The binder, a nanobody, covers a helical face of a colicin D immunity protein domain-containing protein from a Deltaproteobacteria bacterium. This surface combines exposed phenylalanines and leucines with charged side chains, and a glutamate-rich loop borders it.

Target sequence: MTKRQKECLREYITLLRDFVAGKIDSAAFETSYLKKFKTEETELPEFAFLALDRLFADVDAYCGDINLRPSTLDGIGDEELRTSAKRALSQLAQIA

Starting nanobody: QVQLQESGGGLVQAGGSLRLSCAASGTGSVINIMGWYRQAPGKERELVASIRGDLTAGYADSVKGRFTISRDNAKNTVYLQMNSLKPEDTAVYYCAVTAARGYRPGSREDYWGQGTQVTVSS

Computed backbone of the complex, before any changes:
Amino acid sequence: MTKRQKECLREYITLLRDFVAGKIDSAAFETSYLKKFKTEETELPEFAFLALDRLFADVDAYCGDINLRPSTLDGIGDEELRTSAKRALSQLAQIA
Amino acid sequence: QVQLQESGGGLVQAGGSLRLSCAASGTGSVINIMGWYRQAPGKERELVASIRGDLTAGYADSVKGRFTISRDNAKNTVYLQMNSLKPEDTAVYYCAVTAARGYRPGSREDYWGQGTQVTVSS
Repeated sequence: MTKRQKECLREYITLLRDFVAGKIDSAAFETSYLKKFKTEETELPEFAFLALDRLFADVDAYCGDINLRPSTLDGIGDEELRTSAKRALSQLAQIA
Repeated sequence: QVQLQESGGGLVQAGGSLRLSCAASGTGSVINIMGWYRQAPGKERELVASIRGDLTAGYADSVKGRFTISRDNAKNTVYLQMNSLKPEDTAVYYCAVTAARGYRPGSREDYWGQGTQVTVSS
């Protein structure tokens, strides 16, 4: 990984750890995550892209924007979102 | 940059079946979500079914138990098996995908097919 990619992934890991630990709530996490991912111009490693893209779908489902949501058409709650964040964090932490 | 080729629509009697196909092409694209939407005349486009790369599927309540979505990741092709068709299923069905160029999340865009007509006669 390049220095830029490592720095980018550390930022995602920090955000995920803060949410999983309860330092930020679901609404703050949703806002920060959607903005960061939607505007991310770093070419990520494949494993990181797939992990973060899978999480993006769940964060998008939490905020009520339901285009192309296969697992729920009514959205997801705080605990489902926290579980999805824990999964993504575990996948990314394999590099740390 | 993703191109979608839909097929399989047509006219069928109530109680009948149809299978829709949509092949996505576009080298250098990463497709995570594929799905089917439909739009009847005078109505808003609605999600029918969607499927992720890990094959997790979701369905609108109106089609659960009758429609099955599936995906062939090697061919980037999504299918919709429609059984027990009803006149209210009559609509233009659109294939849709969300894809990024390479592994750059900011390049993520939604792509739509041209639509295929499904008509269910009583």

Residues are numbered sequentially along each chain, not by an antibody scheme. All structures and outcomes are computed predictions for the interface, not measurements. Mutations are always in the binder, and each trial is compared with the reference, the best design up to that point.

## Trial 1: G102R and Y103I

In CDR3, G102 grazes target E43. Y103 lies against target L44, E46 and F49 and hydrogen-bonds to E43, L44 and E46. With both mutations, predicted affinity decreases sharply, and no reliable binding mode emerges. Isoleucine lacks tyrosine's ring and hydroxyl, but replacing the flexible glycine could also be responsible.

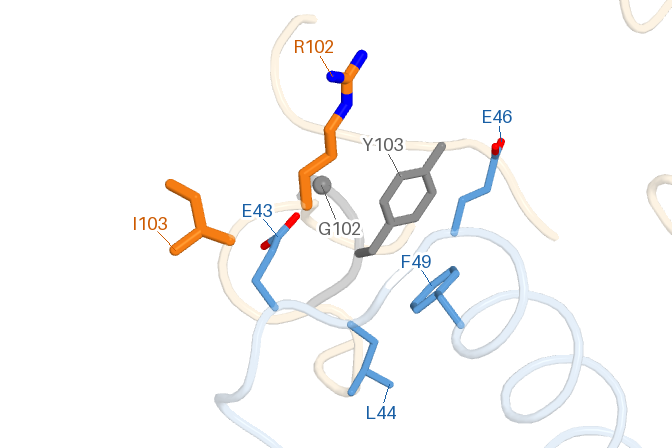
Y103I and G102R on the earlier pose near target E43, L44, E46 and F49, with old side chains gray, new ones orange and target residues blue. Dashes in these pictures mark polar contacts in a single prediction; the description keeps to bonds found in a majority of the models.

## Trial 2: P105T and G106N

P105 in CDR3 nestles among target F37, E40, L44 and F49, while G106 forms a backbone hydrogen bond with E40. The variant ranks far worse and cannot be placed with confidence. Either mutation might disturb the turn that fits this largely hydrophobic patch.

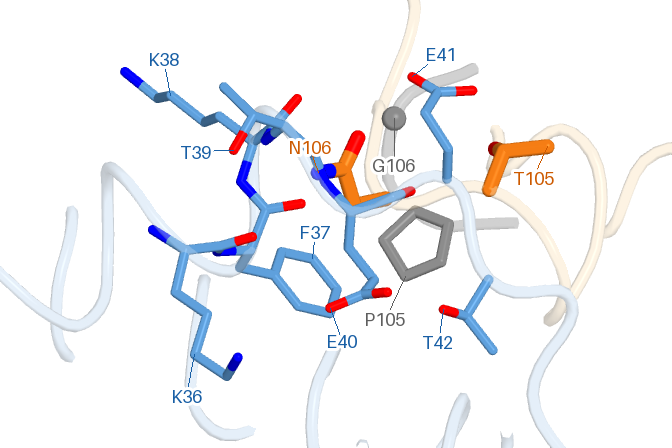
G106N and P105T on the earlier pose, beside target F37, T39, E40 and E41.

## Trial 3: V30P and R104P

V30 in CDR1 touches target F49, and R104 in CDR3 forms a salt bridge with target E41. The two prolines are expected to hurt greatly, and the pose becomes uncertain. Proline restricts the backbone and could distort either loop.

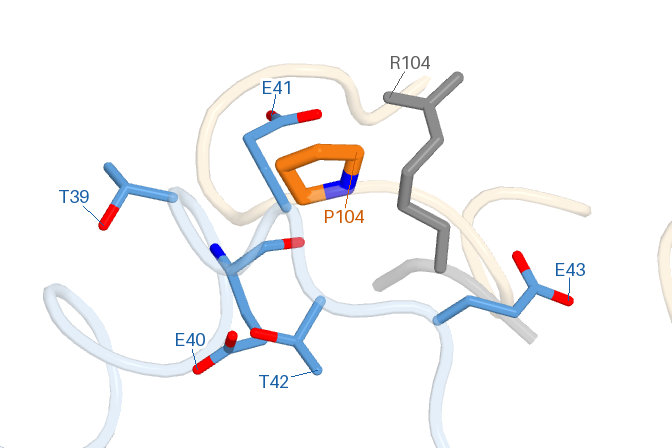
R104P on the earlier pose, beside target E40, E41 and E43.

## Trial 4: I33H and Y59F

I33 in CDR1 and Y59 in CDR2 only brush target A57 and L73, respectively. This variant is predicted to bind more weakly. It adopts a different pose, with H33 marginally contacting target D60 and D74 and F59 still skimming L73. Such faint contacts do not explain the loss.

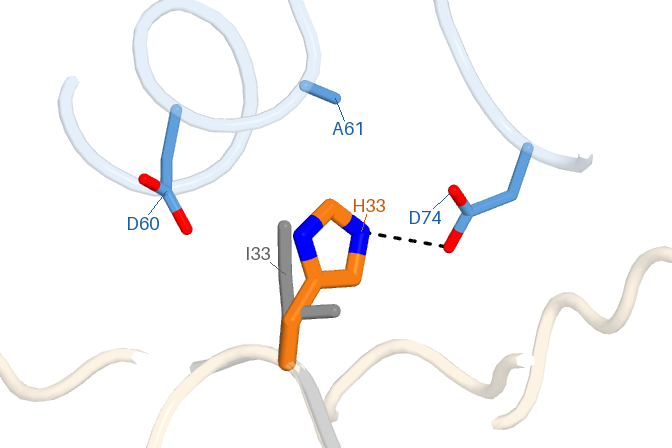
I33H near target D60, A61 and D74, with the old binder laid onto the new pose.

## Trial 5: N32T and G106S

N32 in CDR1 touches and hydrogen-bonds to target D53, and G106 holds target E40 backbone to backbone. Predicted affinity increases, and the variant becomes the reference. T32 gives up the hydrogen bond but contacts both D53 and F49. S106 keeps the backbone bond, touches target T39 and adds hydrogen bonds to E41 and the E40 backbone. A small hydroxyl seems to suit this acidic loop, although neither mutation is tested alone.

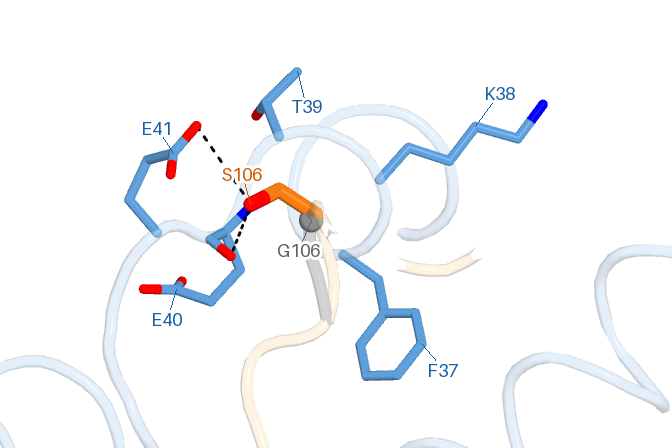
G106S beside target T39, E40 and E41.

## Trial 6: R52T and A100R

R52 in CDR2 forms a salt bridge with target D58 and rests against A57 and the like-charged R54. A100 in CDR3 touches target F49. The pair ranks much worse. R100 still meets F49, but T52 barely reaches R54 and loses the bridge. Binder T32 also loses its packing, and binder D54 its salt bridge, so the cost may be spread over several loops.

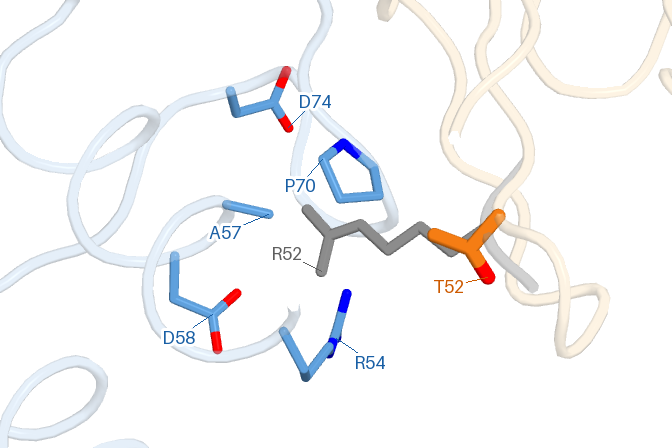
R52T near target R54, A57 and D58.

## Trial 7: D54E

Binder D54 in CDR2 forms a salt bridge with target R54. Lengthening it by one methylene lowers predicted affinity. E54 keeps the charge but makes no stable contact, suggesting that the pairing depends on aspartate's geometry.

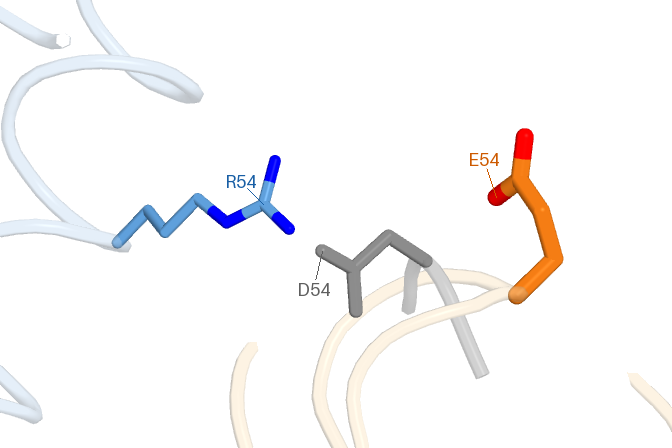
D54E beside target R54.

## Trial 8: T98E and P105L

In CDR3, T98 has no persistent target contact, whereas P105 touches target F37, E40, L44 and F49. The variant ranks worse, and its pose shifts. L105 retains those partners and adds target L52, while E98 sits near target D53. Repulsion between the two acids, or loss of proline's rigidity, may outweigh the extra packing.

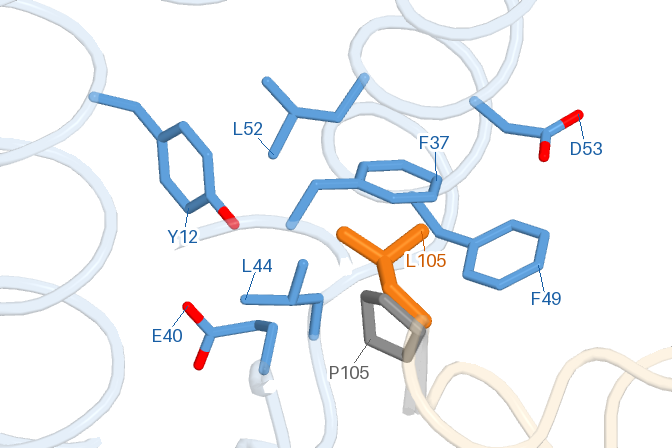
P105L among target F37, E40, L44, F49 and L52.

## Trial 9: Y103R and R108M

Y103 spans target E43, L44, E46 and F49. R108, also in CDR3, lies on target F37 and F56 and forms a salt bridge with D53. The modelled binder attaches more weakly, in a shifted pose. R103 gains a salt bridge with E43 but loses the packing on L44 and the hydrogen bond to E46. M108 keeps both phenylalanines and reaches target R69, without the D53 bridge. The new charge pair apparently does not offset the losses.

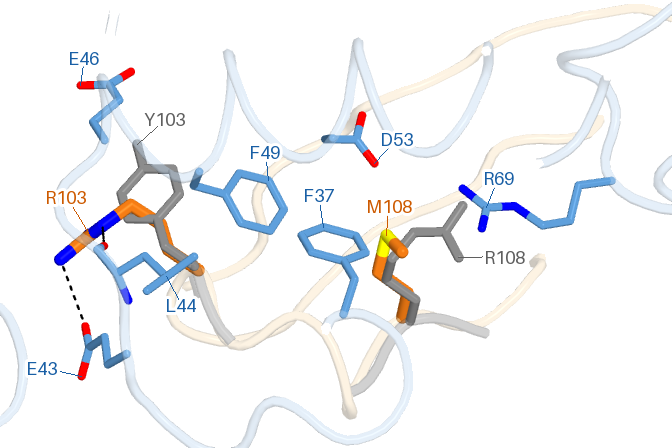
Y103R and R108M near target F37, E43, L44, E46, F49 and D53.

## Trial 10: G53R

Binder G53 in CDR2 makes no steady contact with the target. The mutation is expected to help and is carried forward. R53 only grazes target L50. Elsewhere, binder T32 gains a hydrogen bond to target D53, and binder I33 and Y37 reach target L68, while Y103 and S106 each lose a hydrogen bond. The benefit may be indirect or reflect added positive charge near an acidic surface.

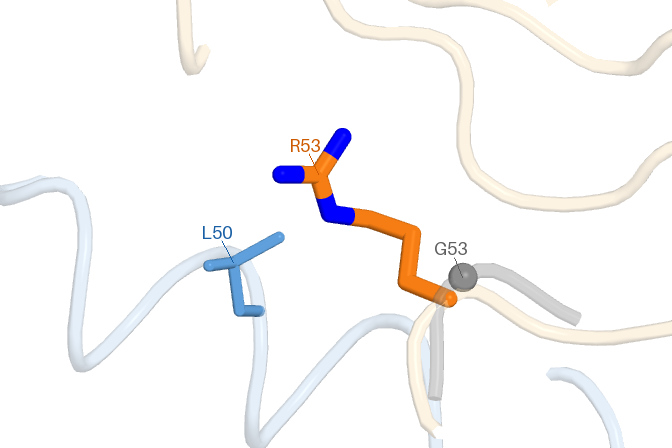
G53R beside target L50.

## Trial 11: T56I and A100V

T56 in CDR2 lightly touches target R54 and P70, and A100 rests on target F49. The variant is predicted to bind more tightly and replaces the reference. I56 has no stable contact, while V100 stays on F49. The pose shifts, bringing binder R52 against target A57 and removing the L68 contacts and T32's hydrogen bond. Valine may cover the aromatic ring better, but its contribution is not isolated.

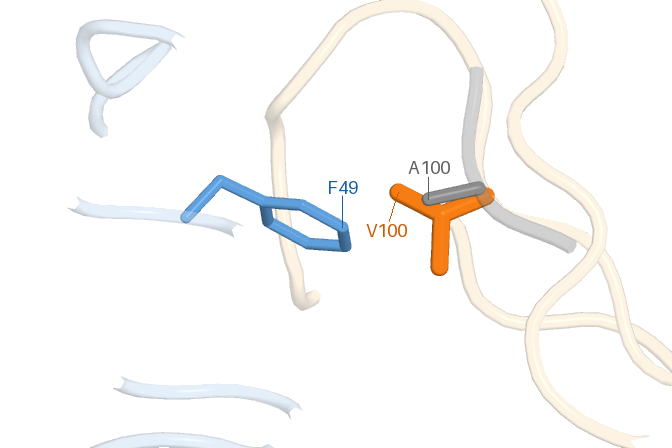
A100V against target F49.

## Trial 12: S106P

In the reference, S106 touches target T39 and hydrogen-bonds to E40 and E41. Predicted affinity falls steeply with proline. P106 lies against T39 and E40 but forms no hydrogen bonds. It has neither a backbone NH nor a hydroxyl, which probably explains the loss.

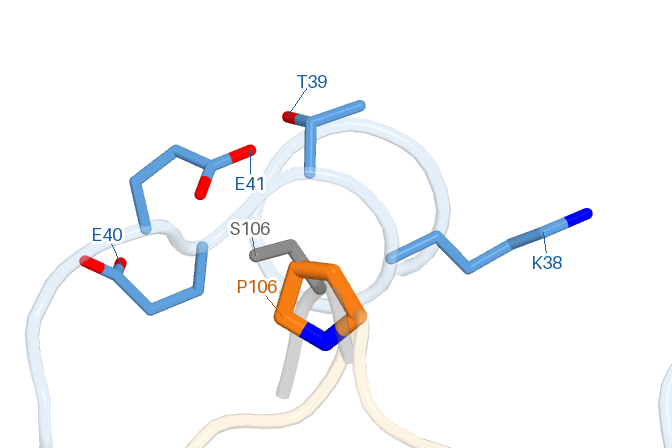
S106P beside target T39, E40 and E41.

## Trial 13: R108M

R108 pairs with target D53 and touches F56. With methionine, predicted affinity is essentially unchanged, and the reference is kept. M108 contacts target F37 and F56, so hydrophobic packing seems able to replace the salt bridge. This points to Y103R as the costlier mutation in trial 9, although the reference differed there.

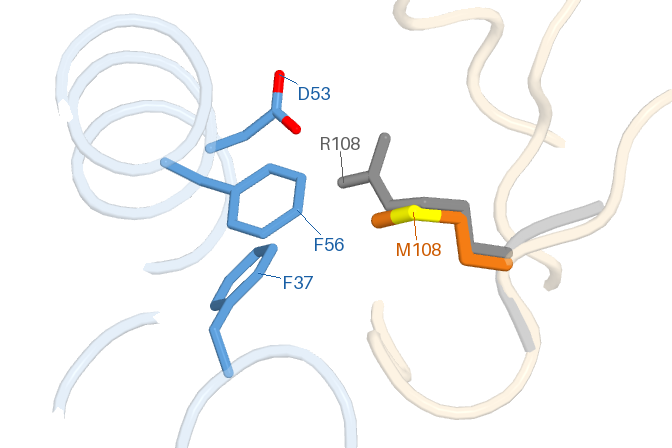
R108M near target F37, D53 and F56.

## Trial 14: R52K and R108F

R52 forms a salt bridge with target D58 and touches A57, while R108 contacts target D53 and F56. The combination ranks far worse. K52 merely skims A57, and F108 lies on target F37 and F49 instead of F56. Binder V30, T32 and D54 also lose contacts. Lysine may lack the reach to hold D58, or the rigid ring may displace its neighbours.

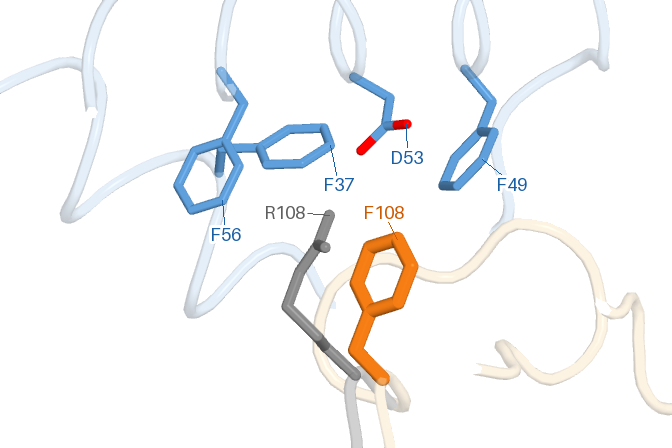
R108F among target F37, F49, D53 and F56.

## Trial 15: D54N and Y59W

Binder D54 pairs with target R54, and Y59 brushes target T72 and L73. Much weaker binding is predicted. Neutral N54 makes no lasting contact, and W59 only grazes T72. The bridge from binder R52 to target D58 and V30's contact with F49 also disappear. The lost charge is a plausible cause, though tryptophan's bulk may contribute.

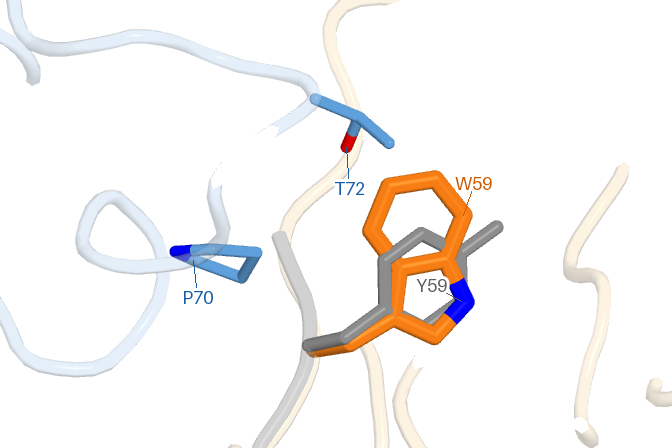
Y59W near target P70 and T72, with the old binder laid onto the new pose.

## Trial 16: S50I and R104K

S50 in CDR2 has no consistent target contact, and R104 lies against target E41 and E43. The variant ranks about level with the reference and is not adopted. I50 reaches target L73, and K104 forms a salt bridge with E41 but leaves E43. Both mutations appear tolerated, unless their effects cancel.

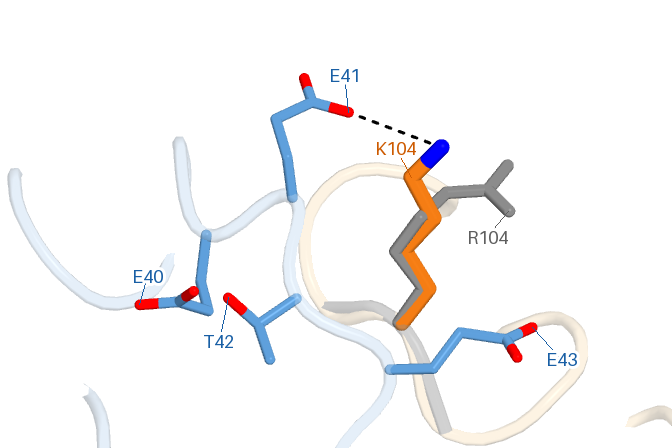
R104K beside target E41 and E43.

## Trial 17: S106W

S106 contacts target T39, E40 and E41. Tryptophan here decreases predicted affinity. W106 keeps the backbone bond with E40 and touches T39 and E41, but serine's other hydrogen bonds are gone. A large ring seems a poorer match for this polar loop, even though binder R104 gains a salt bridge with target E43.

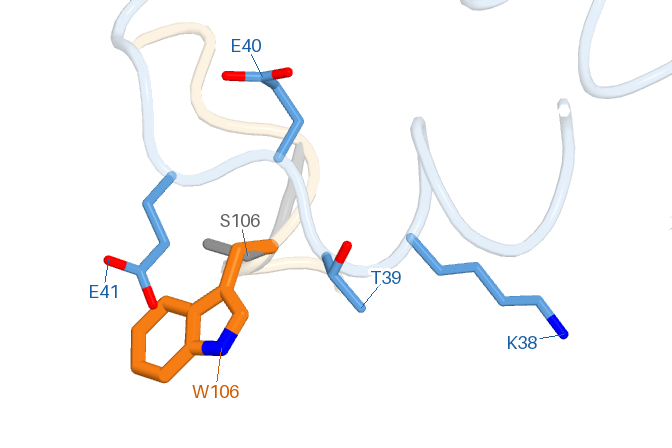
S106W beside target T39, E40 and E41.

## The resulting design

The best design comes from trial 11 and carries N32T, G53R, T56I, A100V and G106S. It ranks far better than the start, and its interface is predicted with confidence.

Final nanobody: QVQLQESGGGLVQAGGSLRLSCAASGTGSVITIMGWYRQAPGKERELVASIRRDLIAGYADSVKGRFTISRDNAKNTVYLQMNSLKPEDTAVYYCAVTAVRGYRPSSREDYWGQGTQVTVSS

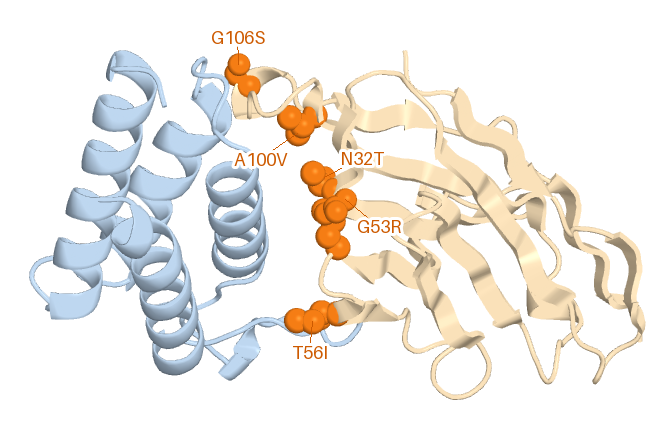
The final complex, with the target pale blue, the binder pale orange and side chains that differ from the start as orange spheres.

## What the predictions favor

The predictions favor hydrophobic cover for target F49 and its neighbours F37 and L44, supplied by binder V30, V100, Y103 and P105. Tyrosine at 103 also hydrogen-bonds to target E46. Against the target's E40–E41 loop, binder position 106 does best with a small hydrogen-bond donor, serine, and worse with proline or tryptophan.

In CDR2, the preferred arrangement pairs binder R52 with target D58 and binder D54 with target R54, with another arginine at binder position 53 beside target L50. Binder T32 rests on target D53. Position 108 accepts arginine or methionine against target F56, and position 104 appears to accept arginine or lysine near E41.

Every variant that replaces binder R52, D54, Y103 or P105 ranks worse, although only D54E is tested alone. The predictions therefore argue against changing these residues, even conservatively, and against adding prolines to the contact loops or an acid near target D53.